A phenylalanine on the long C-terminal helix of UbiJ, a ubiquinone biosynthesis accessory factor from Salmonella typhimurium, stands out at this binding site. Both helices of the starting design, a 70-residue minibinder, gather around its ring.

The target sequence: MPFKPLVTAGIEGLLNTFLYRSPALKSARTRLQGKVLCVKLKGFSMPLVLVFSERQVDVLGAWEGEADCTVITQASVLPKLRDRQQLATLIRSGELEVQGDIQVVQNFVALADLAEFDPAELLAPYTGDIAAESIGKVVRGGAKFLRHGFQRQQRYAAEAITEEWRMAPGPLEVAWFAEETAAVERAVDSLTTRLEKLEAK

The starting binder: MSRQELIELLKEQLREIRANLKEIKRVIYDYTKNGPSPKSVAELLMQAIKLVFVQAEVNEIREKVDALEQ

In silico complex, binder last:
Amino acid sequence: MPFKPLVTAGIEGLLNTFLYRSPALKSARTRLQGKVLCVKLKGFSMPLVLVFSERQVDVLGAWEGEADCTVITQASVLPKLRDRQQLATLIRSGELEVQGDIQVVQNFVALADLAEFDPAELLAPYTGDIAAESIGKVVRGGAKFLRHGFQRQQRYAAEAITEEWRMAPGPLEVAWFAEETAAVERAVDSLTTRLEKLEAK
Amino acid sequence: MSRQELIELLKEQLREIRANLKEIKRVIYDYTKNGPSPKSVAELLMQAIKLVFVQAEVNEIREKVDALEQ
């Protein structure tokens, strides 16, 4: 919550770099112009609100109005959004819940695909079993995606963030980020202990 | 997948998450010590995004551990 500006600024930089750099994507972006897409990740309280305009997307941590489309899903599902055929499958399986105008999320997935933003491709150099992510490996695939995807995209994100965003995170935002990191670490420690007890029989 | 195989998988996932948390903590420390620059701001923001996904993964693991304890 208090570190929302860090997350939204980073995501905004990424999306604008990949979706709004190329003139070739203009027609796909036009289908999203003026639309609001809200993404809610299960197990995390912060929504991500994407506000599409002609020349950029804005990413917010809250939206007082009604979004045109709301998507509720798990972080592990996001790499699976490679094309519209998988979108329909994910909705039918319950892995992705869509409220409102489904065309908005369909158009967003189509734009991401044309921009060649492919989470599965980002994972390919580090695992040969991306196709087998559907059962029992979803959590592992998400962790590997974060490690390897960030390594490849970090340079592009740094350039976009530096050029488009001029406020550096202050001590309060950093302190909150550190606190959230510590809370996650405590949860990991607890889960590790619980698993060791289960293993001991 | 067997119960023991699931436990081993979850333990491996937690080890990978710990590596991610260690990197996040390093980036926070470096930013606090050396201050903002174009590079350090970008790195901090990317690690903040990573933490969102790590939190979601930890919550998914918690659900599976809860189920195993039943």

Nothing here was tested at the bench: the structures and all effects on binding are computed. Each trial makes substitutions in the parent, the best binder so far.

Trial 1: what do L14S, T32N and I61W do? Binder L14 rests on target V188, L191 and T192, T32 grazes target V174, and I61 meets target L191.

Result: Predicted binding is about the same, so the parent stays. Serine gives up most of the leucine's packing, while tryptophan adds target V188. These effects may offset each other, though the pose also shifts.

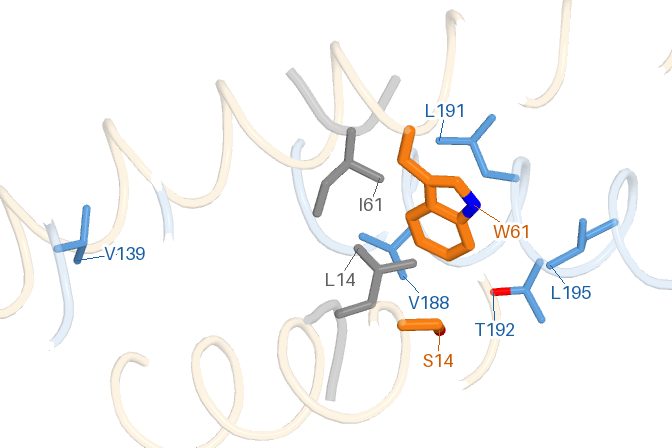
L14S and I61W near V188, L191 and T192, with old side chains gray, new ones orange and target residues blue. The close-ups each come from a single predicted structure, whose polar contacts are dashed; some don't hold up in repeat predictions, and the text doesn't count them.

Trial 2: how do V52E and Q55E fare? Binder V52 lies against target V7 and F44, while Q55 touches target F44 and V184 and hydrogen-bonds to E180.

Result: The pair is predicted to strengthen binding and is carried forward. Both glutamates form salt bridges with target K4. Binder E52 also keeps the valine's contacts and hydrogen-bonds to target S45, including its backbone. That polar fit probably outweighs placing E55 near the target's negative E180.

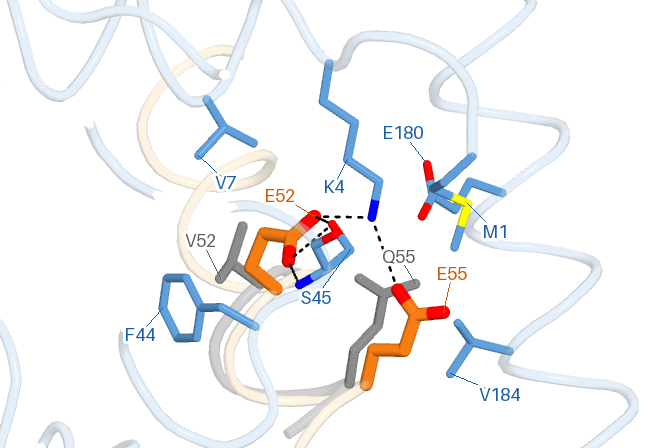
V52E and Q55E among target K4, F44, S45 and E180.

Trial 3: what about Q4R and F53Q? Binder Q4 only brushes target E199, whereas F53 nestles among target F44, A75, L123 and Y126.

Result: Little change in binding is predicted, and neither is kept. The arginine pairs with target E199, and the glutamine hydrogen-bonds to the backbone of target P125 in a shifted pose. New polar contacts may compensate for lost aromatic packing.

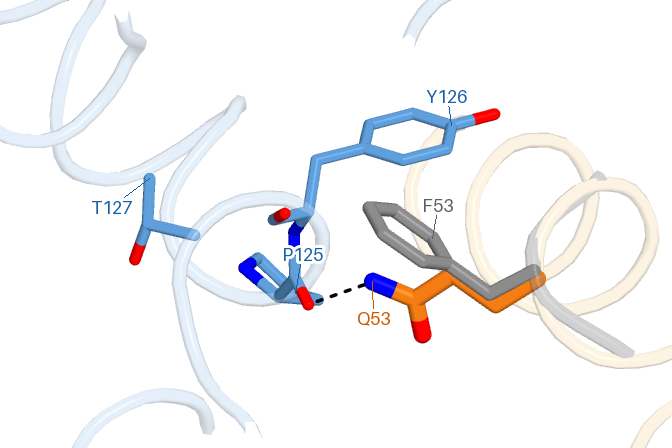
F53Q near target P125 and Y126, with the old binder overlaid on the new pose.

Trial 4: what follows from A48W, E55W and R62D? Binder A48 touches target L6 and F177, E55 pairs with target K4, and R62 rests on target L191 near the positive R194.

Result: Modelled binding holds level, and the parent stands. Binder W48 adds target F3, V7 and E173, and D62 bridges to target R194, but W55 loses its predecessor's salt bridge. Gains and losses plausibly cancel.

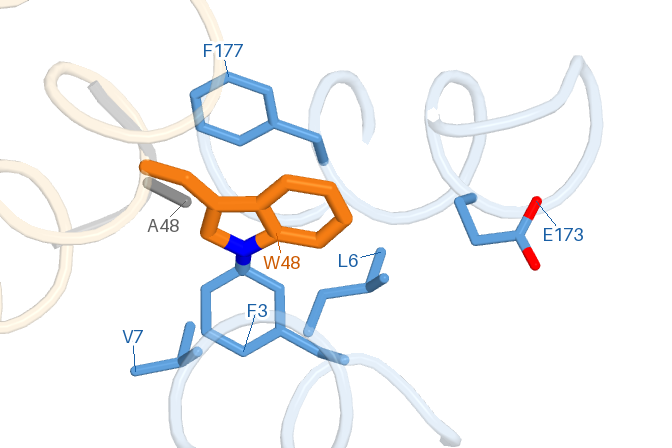
A48W beside target F3, L6, V7 and F177.

Trial 5: do Q4M, L6M and N20D matter? Binder Q4 and N20 skim target E199 and Y126 respectively, and binder L6 has no lasting contact.

Result: The set is predicted to weaken binding, with some doubt, and is dropped. Binder D20 gains a salt bridge to target R147 and M4 leans on target E199. Elsewhere, E52 loses its bond to the backbone of target S45, a possible cost.

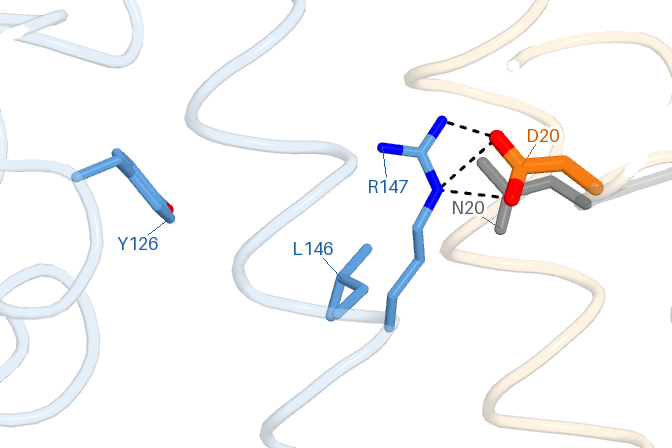
N20D near target Y126 and R147.

Trial 6: what happens with V41T, E52V and D66E? Binder V41 sits on target W165, A168 and P169, E52 engages target K4 and S45, and D66 pairs with target R194.

Result: Together they are predicted to weaken binding, so the parent remains. The threonine trades the old contacts for target I161, V52 cannot make the glutamate's polar bonds, and E66 hardly reaches target R194. Any of these losses could contribute.

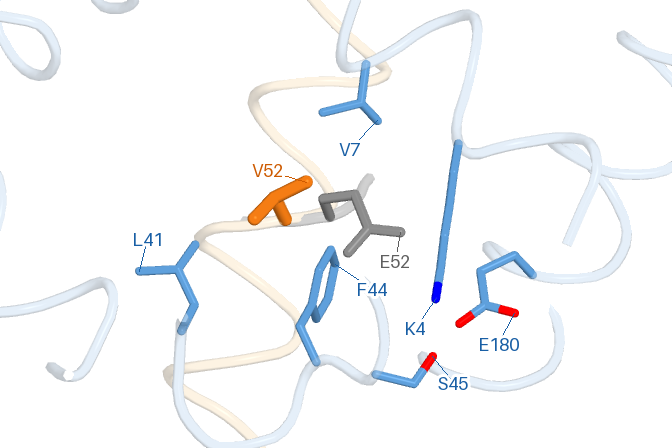
E52V beside target K4, V7, F44 and S45.

Trial 7: how do M1I, V41L and L51W compare? Binder M1 is free of the target, V41 sits by target W165, A168 and P169, and L51 fits among target F177, E180, T181 and V184.

Result: Binding is predicted to weaken, and the set is discarded. Binder L41 exchanges target P169 for I161, and W51 adds target P2. Nearby contacts disappear, suggesting that the extra bulk disturbs a close fit.

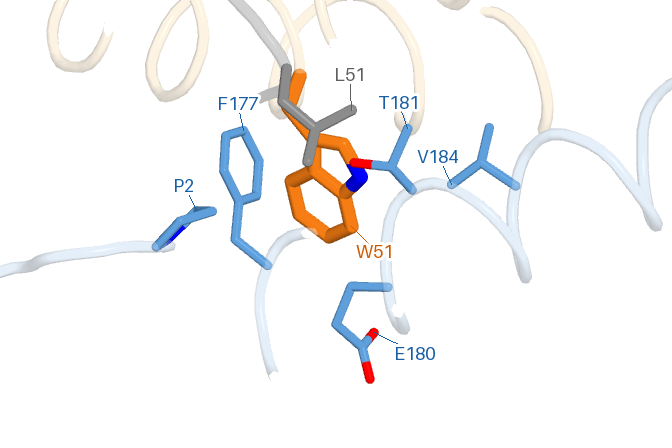
L51W among target P2, F177, E180 and V184.

Trial 8: what comes of I7F, I17S and F53M? Binder I7 touches target L195, L198 and E199, I17 grazes target V188, and F53 occupies the patch around target F44 and L123.

Result: Predicted binding scarcely moves, leaving the parent in place. Positions 7 and 17 keep their partners, and methionine covers much of the same patch, so it may be a fair hydrophobic stand-in.

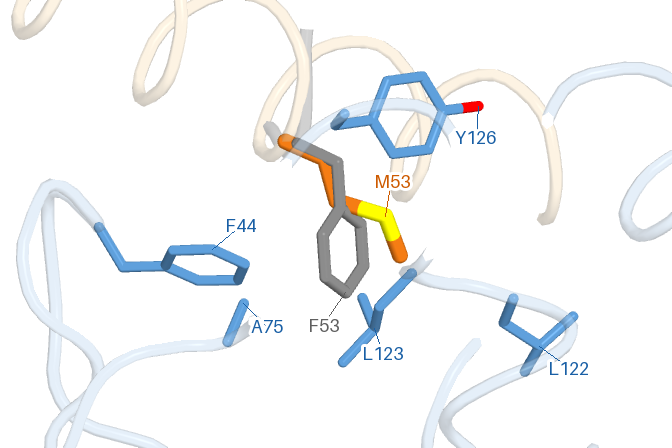
F53M among target F44, L122, L123 and Y126.

Trial 9: where do A42P, L45Y and E55Q lead? Binder A42 touches target A158 and I161, L45 lies on target L6, G10, I161 and W165, and E55 pairs with target K4 near E180.

Result: This combination is predicted to strengthen binding and becomes the parent. The tyrosine adds target A9 and P169 and hydrogen-bonds to the backbone of M167, something a leucine side chain cannot do. Proline, often comfortable near a helix start, meets target W165. Binder Q55 sheds both a salt bridge and a repulsion. Each could help, but none is tested alone.

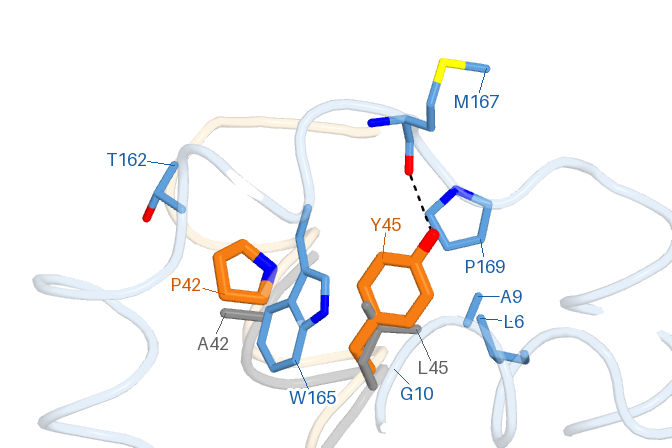
L45Y and A42P near target L6, W165, M167 and P169.

Trial 10: what do L44Q, A48K and R62V do? Binder L44 rests on target P169 and F177, A48 on target L6 and F177, and R62 on target L191.

Result: They are predicted to weaken binding and are not kept. The valine retains its partner, but Q44 makes only glancing contacts. Although K48 pairs with target E180, putting a charge among target F3, L6 and V7 may be costly.

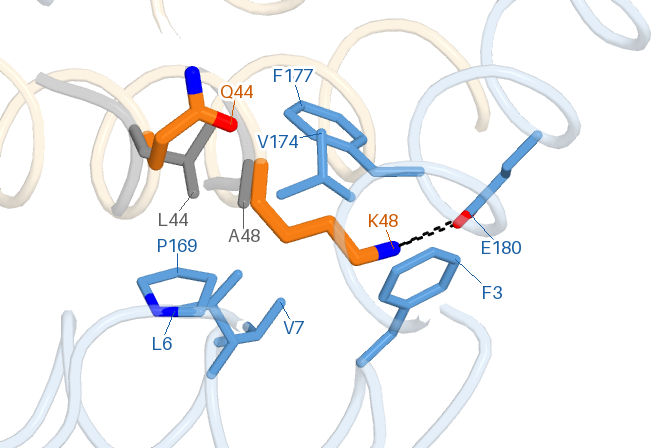
A48K and L44Q around target L6, P169, F177 and E180.

Trial 11: what about M46Q, Q47Y and E52L? Binder M46 touches target L14 and W165, Q47 leans on target F177, and E52 bonds with target K4 and S45.

Result: Expected binding is much the same, and the parent stays. Binder Q46 hydrogen-bonds to target Q154, Y47 only brushes target F177, and L52 keeps just the packing on target V7 and F44. The glutamate thus seems replaceable, at least in this company.

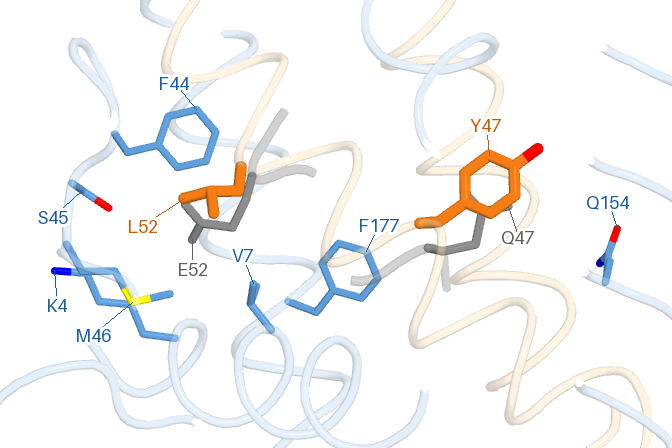
E52L and Q47Y near target K4, V7, F44 and F177.

Trial 12: how do L21N, K50W and E57Y fare? Binder L21 lies on target V184 and E185, while the other two have no stable partners.

Result: No real change in binding is predicted, so none is adopted. The asparagine bonds to the backbone of target T181, and both aromatics reach the area around target I135. More contact does not necessarily mean a better interface.

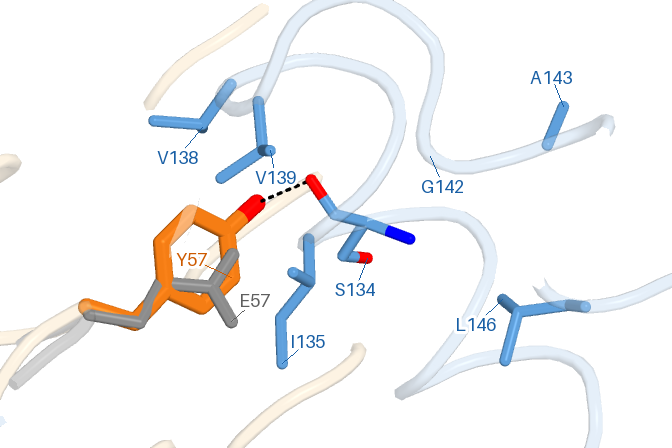
E57Y beside target S134, I135 and V138.

Trial 13: what follows from R3Q, L21H and A48F? Binder R3 bonds to the backbone of target L198, L21 touches target V184 and E185, and A48 faces target L6 and F177.

Result: The trio is predicted to weaken binding and is set aside. Binder Q3 loses the bond, H21 gains one to target T181, and F48 adds target F3, V7 and P169. Binder Y45 slips off target L6, hinting at crowding, although an earlier parent tolerated tryptophan at 48.

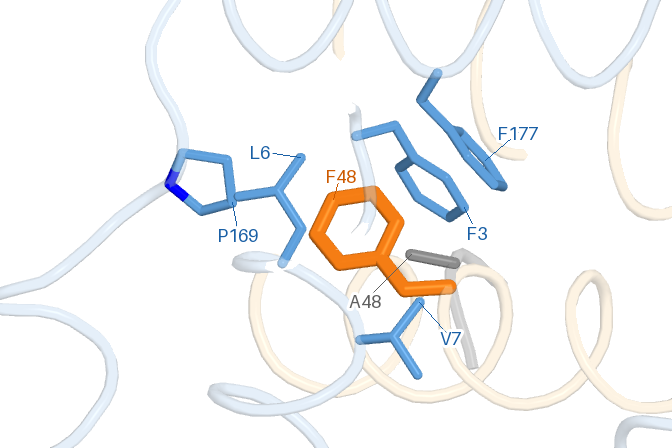
A48F among target F3, L6, P169 and F177.

Trial 14: do L9M and K11L matter? Binder L9 has no regular partner, while K11 touches target L195 and pairs with E199.

Result: Computed binding stays level, and the parent is retained. Binder M9 grazes target S134, and L11 lies on target T192 and L195, perhaps making up for the lost salt bridge.

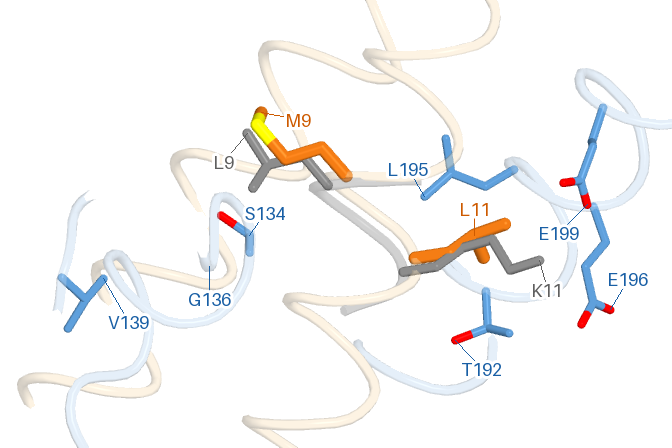
K11L and L9M near target S134, T192, L195 and E199.

Trial 15: what comes of Q47L and K64H? Binder Q47 touches target F177, and K64 makes no lasting contact.

Result: Predicted binding is essentially unchanged, as is the parent. The leucine still meets target F177, suggesting that either side chain serves. The histidine reaches target I130 with no evident benefit.

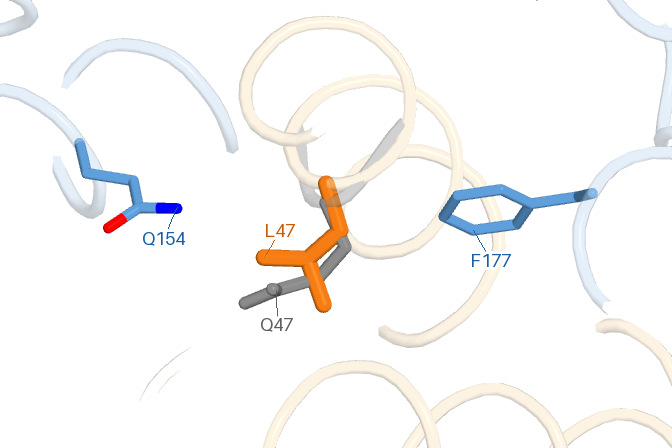
Q47L near target Q154 and F177.

Trial 16: how do Q13V and Y31I compare? Binder Q13 has no settled partner, while Y31 touches target P169 and V174 and bonds to the proline's backbone.

Result: The variant is predicted to bind about as well and is not kept. The isoleucine loses most of the tyrosine's contacts, possibly balanced by the valine meeting target V139.

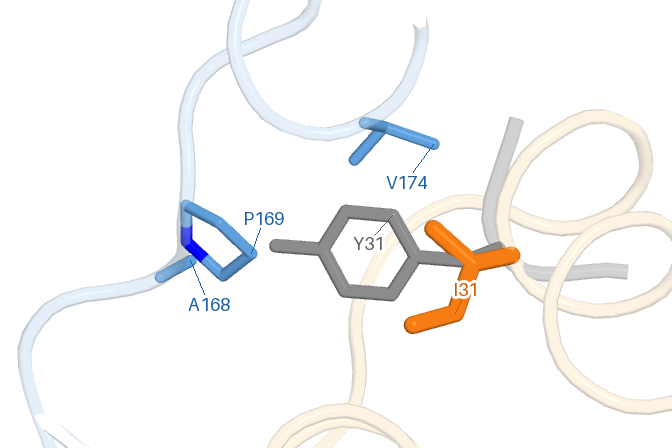
Y31I beside target P169 and V174.

Trial 17: what happens with E16G, L44V and A56G? Binder E16 is unengaged, L44 rests on target P169 and F177, and A56 on target G43 and F44.

Result: Modelled binding is similar, so the parent stands. The glycines make only faint contacts. Valine keeps both of the leucine's partners, suggesting that a smaller hydrophobic residue suffices at 44.

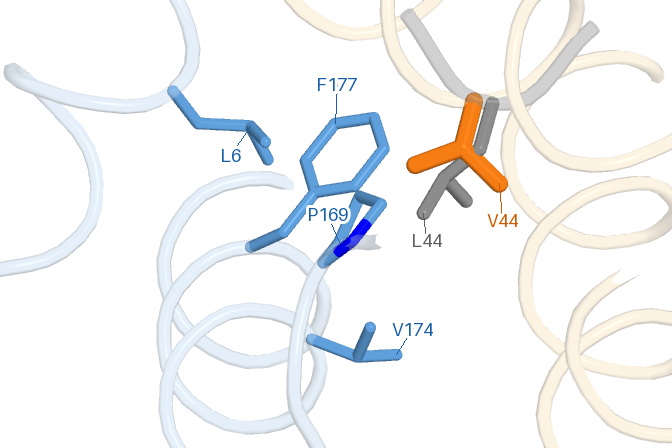
L44V beside target P169 and F177.

Trial 18: what do R18E, A56G and N59K do? Binder R18 touches target V188, pairs with D189 and bonds to T192. Binder A56 lies on target G43 and F44, and N59 bonds to that glycine's backbone.

Result: The set is predicted to strengthen binding slightly and is carried forward. Binder E18 keeps target V188 but sits near the negative D189, G56 hardly meets target G43, and K59 has no stable partner. These contacts do not explain the gain.

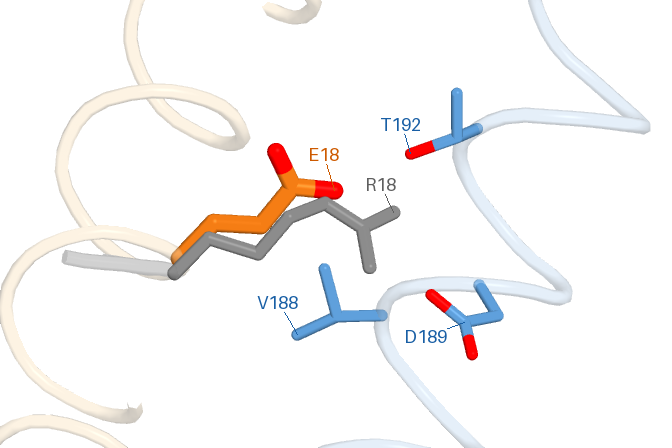
R18E near target V188, D189 and T192.

The best design carries R18E, A42P, L45Y, V52E, A56G and N59K. It is predicted to bind far better than the start, with a confidently modelled interface.

Its sequence: MSRQELIELLKEQLREIEANLKEIKRVIYDYTKNGPSPKSVPELYMQAIKLEFVQGEVKEIREKVDALEQ

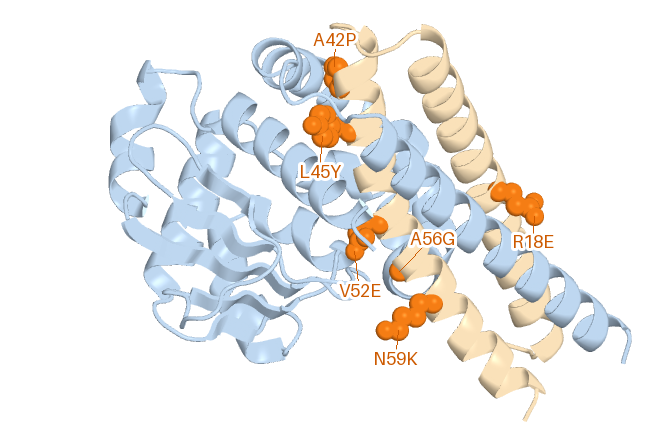
The final complex, with the target pale blue, the binder pale orange and side chains that differ from the start as orange spheres.

So what does UbiJ want from a binder? The predictions favor a hydrophobic stripe along its C-terminal helix. Binder I24, I28, L44, A48 and L51 surround target F177, while binder I7, L10, L14, L21, I61, V65 and L68 cover the stretch from target V184 to L198. Acidic side chains at binder 66 and 69 pair with target R194.

They also favor side chains that combine packing with polar bonds: tyrosine at 45, reaching the backbone of target M167, with proline at 42, and glutamate at 52, facing target K4 and S45. These arrived alongside other substitutions, so the credit is shared, and leucine at 52 holds level in one combination.

The predictions lean toward keeping binder V41, a hydrophobic residue at 44, a small A48 and L51. Replacing that valine, making 44 polar, putting lysine or phenylalanine at 48 and enlarging 51 all appear in sets predicted to weaken binding. Extra contacts with the target's I130 to V139 stretch bring no clear predicted gain.